# Side-chain swaps in a nanobody against a bacterial ABM domain-containing protein

The target is a bacterial ABM domain-containing protein.

Target sequence: MVDNCVSIHPYFVIKPGCSDQFREVCKKFISKTSSEQGCLYYGFSFAGHQAFCREGYVDADAALLHLDNVGVVIQEALQYAEIERLEIHGNADQLDILKEKVAALNPVLFTLEQGFRH

Starting nanobody, numbered sequentially and not by an antibody scheme: QVQLQESGGGLVQAGGSLRLSCTTSGFIDGLNMMSWFRQAPGEEREFVGAISLSDGSTYYADSVKGRFTISRDNAKNTFYLQMNSLKTEDTAVYYCAANGKDSIIFFLPGGYKYWGQGTQVTVSS

The structures and binding effects described here, however plausible, are computed and not measured.

1. The first design applies L108D to the starting nanobody, the initial incumbent. Binder L108 lies in the CDR3 loop and rests against target L105. The design is a far poorer predicted binder, and the swap is dropped. No reliable binding pose emerges, so the aspartate has no contacts to assess. A carboxylate is costly to remove from water, and a neighbouring leucine probably offers it nothing in return.

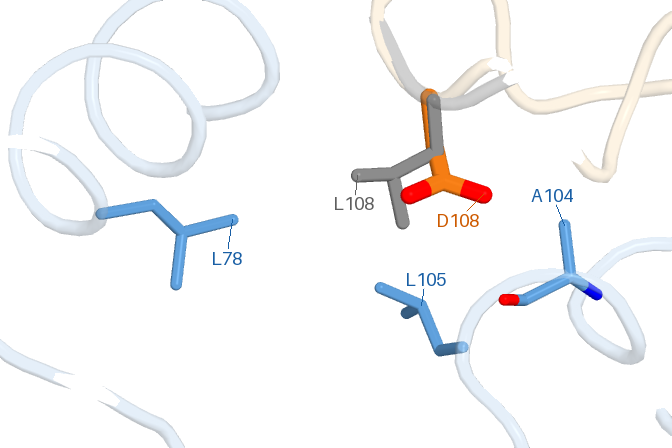
L108D laid onto the incumbent's pose near target L78, A104 and L105, with the old side chain in gray, the new one in orange and target residues in blue. Throughout, dashed lines are the polar contacts of just the one model drawn; only those that persist from model to model count as bonds in the text.

2. F107K changes the adjacent CDR3 residue, whose ring contacts G71, I74, Q75 and L105 on the target's helices. The calculation strongly disfavors the design, and phenylalanine stays. The lysine variant cannot be placed on the target with confidence. The likely cause is that this mostly nonpolar patch loses its hydrophobic cover and has no acidic group to pair with the new charge.

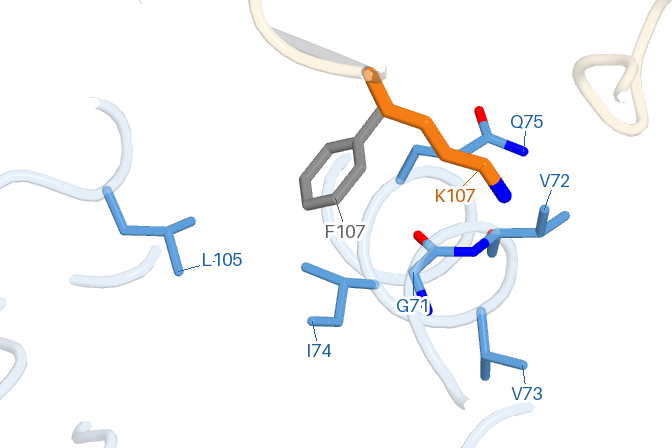
F107K superimposed on the incumbent's pose, with target G71, V72, V73, I74, Q75 and L105.

3. L108T puts threonine in place of the CDR3 leucine that touches target L105. The swap is predicted to impair binding, though less severely than aspartate, and is not kept. The pose is again uncertain. Threonine is shorter and more polar than leucine but uncharged, so it plausibly gives up hydrophobic contact without the added cost of burying a charge.

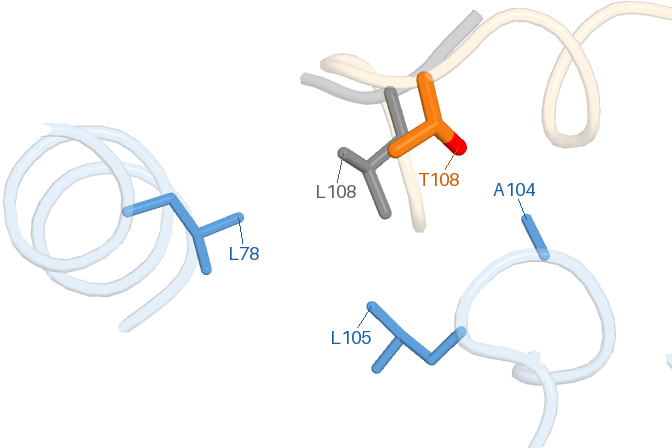
L108T beside target L78, A104 and L105.

4. S52R alters a CDR2 serine that has no steady contact with the target. The design is a better predicted binder and becomes the incumbent. R52 forms a salt bridge with target D68. Arginine appears to span a gap that serine cannot, adding a charge pair beside the surface that CDR3 already covers.

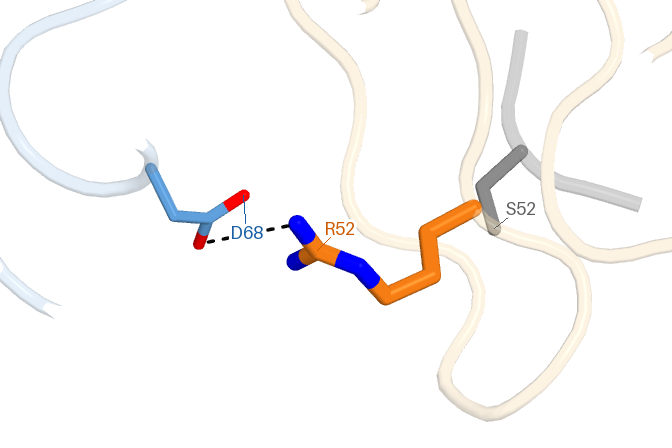
S52R with target D68.

5. F107H exchanges one ring for another at the CDR3 position that meets target G71, I74, Q75 and L105. The swap is predicted to impair binding greatly, and the incumbent stands. The calculation finds no dependable pose. Histidine is aromatic but smaller and much more polar than phenylalanine. Taken with the lysine result, this suggests that the patch needs a hydrophobic side chain and that a ring alone is not enough.

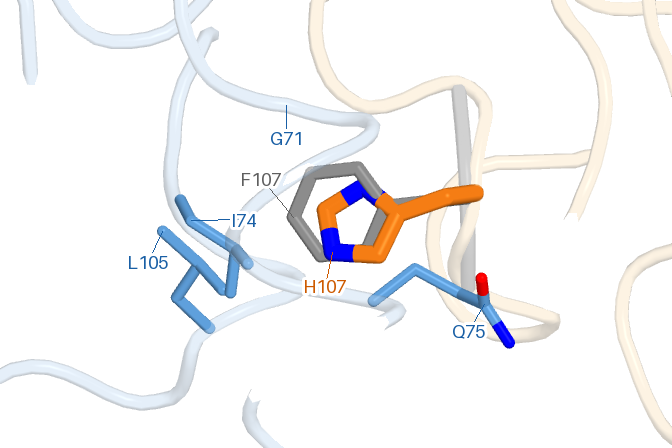
F107H overlaid on the incumbent's pose, with target G71, I74, Q75 and L105.

6. R52Y replaces the CDR2 arginine that pairs with target D68. The result is a much poorer predicted binder, so arginine is retained. Y52 still reaches D68, but through a hydrogen bond instead of a salt bridge. Neither serine nor tyrosine matches arginine here, which points to positive charge as the useful feature. The rigid ring may also be harder to accommodate than a flexible chain.

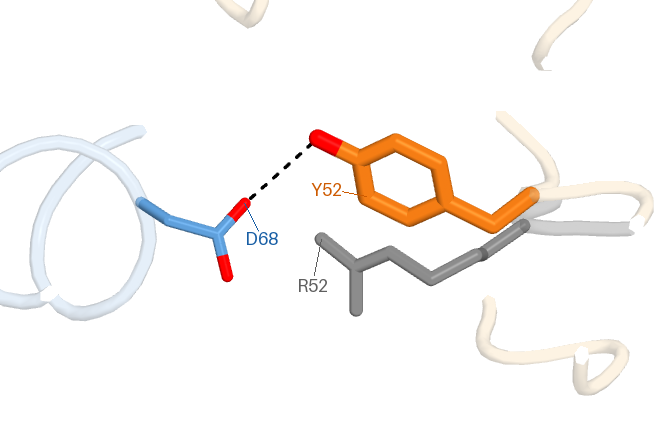
R52Y with target D68.

7. F106S acts on the CDR3 phenylalanine that lies over target G71 and V72. The design is heavily disfavored by the calculation and is set aside. It has no trustworthy pose from which to read new contacts. Glycine leaves an open spot on a helix where a flat ring can approach the backbone, and serine is probably far too small to cover it.

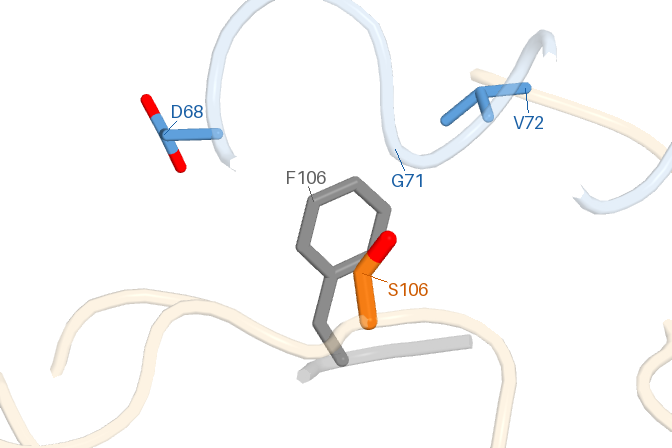
F106S near target D68, G71 and V72.

8. I104L moves a methyl branch within a CDR3 side chain. Binder I104 sits against target L64, K101 and V102, and its backbone hydrogen-bonds to that of target K101. The design is a poorer predicted binder, and isoleucine remains. Leucine keeps the backbone bond and the contacts with L64 and K101, but touches target D68 in place of V102. Binder S103 also loses its hydrogen bond to the backbone of target K101. The altered branching seems to trade a nonpolar partner for an acidic one and to disturb the adjoining stretch of loop.

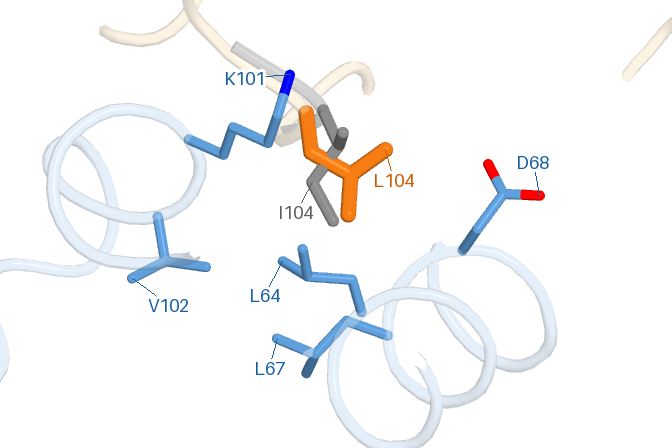
I104L among target L64, L67, D68, K101 and V102.

9. F106V substitutes a compact, branched side chain for the CDR3 ring on target G71 and V72. The swap is predicted to impair binding sharply and is discarded. The modelled complex is too uncertain to interpret. Since valine, like serine, fares badly, hydrophobic character alone appears insufficient, and the reach and flat face of the ring probably matter.

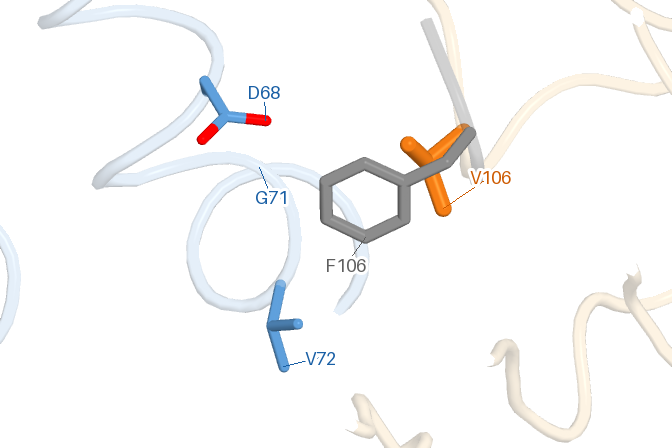
F106V laid onto the incumbent's pose, with target D68, G71 and V72.

10. F106Y adds a hydroxyl to the same ring over target G71 and V72. The calculation favors this design, which takes over as the incumbent and carries both S52R and F106Y. Y106 keeps the contacts of phenylalanine, extends to target D68, and hydrogen-bonds to the target backbone at D68, G71 and V72. Next to it, binder F107 loses its contact with target Q75. Tyrosine likely gains by preserving the ring's fit while adding a polar anchor to the helix.

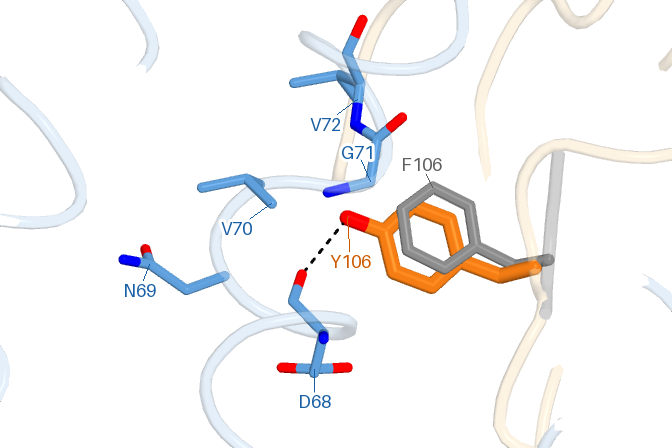
F106Y alongside target D68, N69, V70, G71 and V72.

11. Y106H places histidine where the CDR3 tyrosine touches target D68, G71 and V72 and bonds to their backbone. This design is a far poorer predicted binder, and tyrosine is kept. No convincing pose is found. Histidine can form hydrogen bonds, but its smaller, more polar ring probably neither covers the same surface nor reaches as far as the tyrosine hydroxyl. All the variants at this position are consistent with a preference for a six-membered aromatic ring.

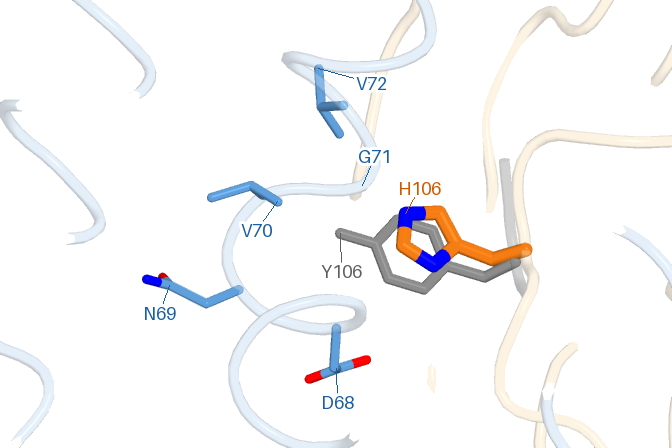
Y106H alongside target D68, N69, V70, G71 and V72.

12. I28L changes a CDR1 isoleucine that makes no lasting contact with the target. Predicted binding is essentially unchanged, and the swap is not carried forward. L28 also stays clear of the target. Binder F107 regains its contact with target Q75, without evident benefit. The same exchange that is costly at binder position 104 is presumably tolerated here because the side chain has no target surface to fit.

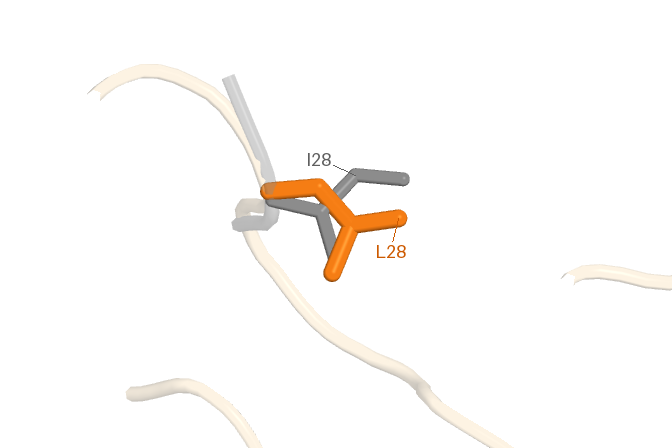
I28L, with no target residue near enough to be drawn.

13. I105L applies that exchange to the CDR3 isoleucine lying against target V102, A104 and L105. The calculation strongly disfavors the design, leaving the incumbent in place. Without a reliable pose, the contacts cannot show why. The two side chains are alike in size and hydrophobicity, so shape is the likely issue: isoleucine branches next to the backbone, which may both fit this surface and restrain the loop.

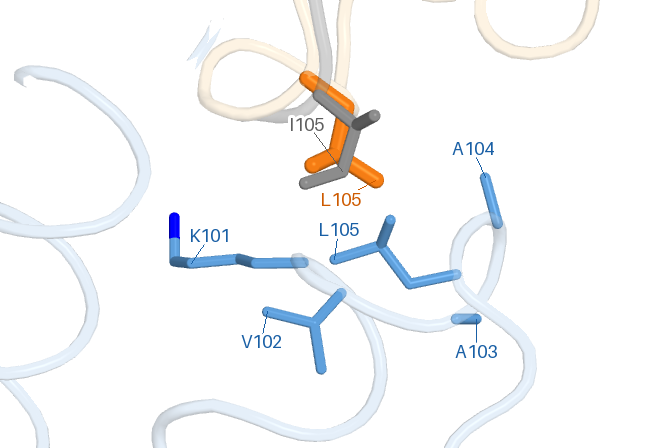
Binder swap I105L with target K101, V102, A103, A104 and L105.

14. N99L replaces an asparagine near the start of CDR3 that has no consistent target contact. The swap is predicted to improve binding and joins S52R and F106Y in the incumbent. L99 does not engage the target either, although binder D102 now rests against target E100. That contact brings like charges together and does not readily explain the gain. An indirect effect on the shape or stability of the loop is possible.

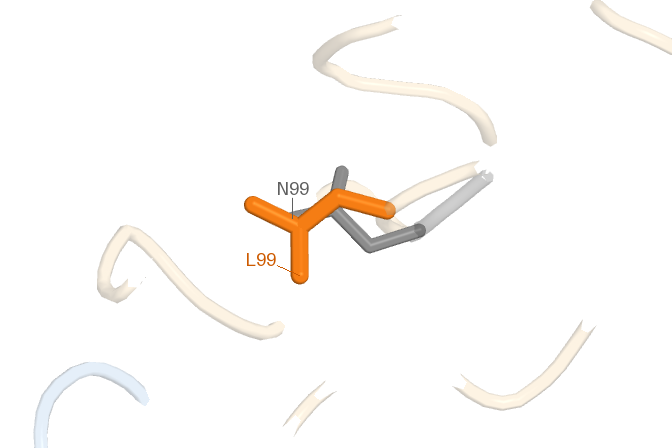
N99L, with no target residue within drawing range.

15. G110S adds a small side chain at a CDR3 glycine that makes no steady contact with the target. The calculation rates the design about level with the incumbent, and glycine stays. S110 only grazes target A104. There appears to be room for serine, but too little contact for it to contribute.

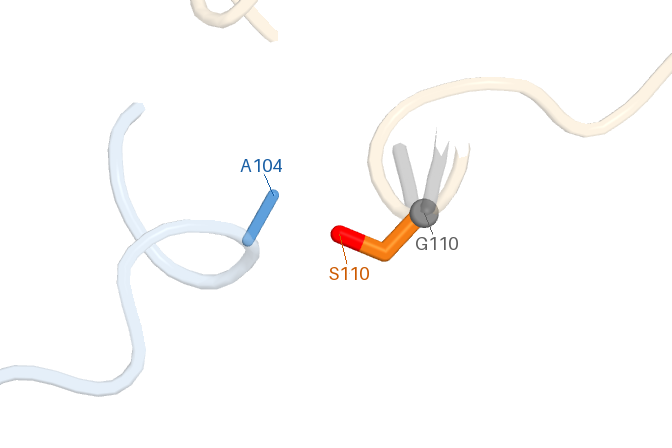
G110S near target A104.

16. F107M puts a flexible, sulfur-containing chain in place of the CDR3 ring, which in the incumbent contacts target G71, I74 and L105. Predicted binding is about the same, so phenylalanine is retained. M107 touches target G71 and Q75 but no longer I74 or L105. Methionine is tolerated where lysine and histidine, tried on earlier incumbents, are not. This suggests that nonpolar bulk matters more here than aromaticity.

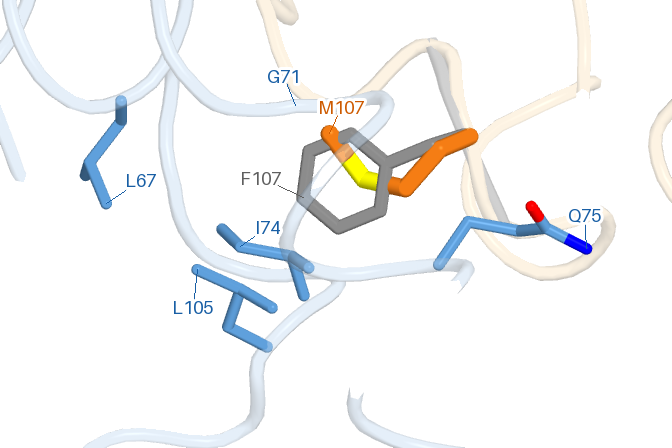
F107M with target L67, G71, I74, Q75 and L105.

The best design overall is design 14, which combines S52R, N99L and F106Y. It is a far better predicted binder than the starting nanobody, and its interface is modelled with confidence.

Final sequence: QVQLQESGGGLVQAGGSLRLSCTTSGFIDGLNMMSWFRQAPGEEREFVGAIRLSDGSTYYADSVKGRFTISRDNAKNTFYLQMNSLKTEDTAVYYCAALGKDSIIYFLPGGYKYWGQGTQVTVSS

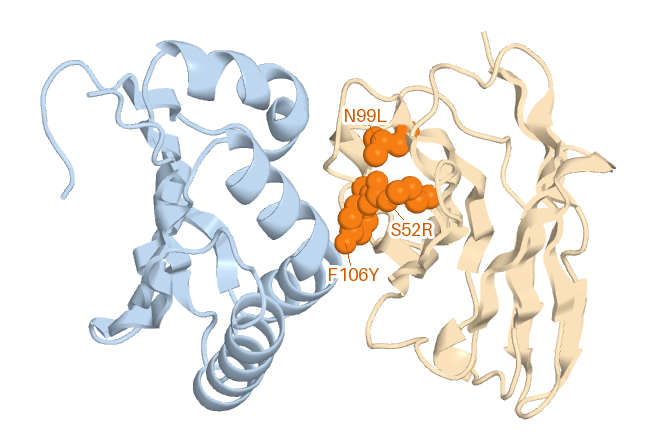
The whole final complex, with the target in pale blue, the binder in pale orange and the side chains from S52R, N99L and F106Y as orange spheres.

Against this target, the predictions favor a binder whose CDR3 lays closely fitted hydrophobic side chains across the helices. Binder positions 104 to 107 carry the core of the interface. Isoleucine is preferred at 104, against target L64, L67, K101 and V102 and with a backbone hydrogen bond to K101, and at 105, against target V102, A104 and L105. Position 106 calls for a six-membered ring over target G71 and V72, with tyrosine the best tried, likely because it also bonds to the helix backbone. Position 107 takes a large nonpolar residue, either phenylalanine or methionine.

Around this core, the predictions favor arginine at binder position 52 to pair with target D68. They also favor leucine at 99 and 108, although neither shows a steady target contact in the final model. In the binder framework, F47 touches target V72 and D62 forms a salt bridge with target K28, but no swap tests their importance. The changes to avoid, by these calculations, are charged or polar residues at 107 and 108, smaller side chains at 106, loss of the positive charge at 52, and even the conservative move from isoleucine to leucine at 104 or 105.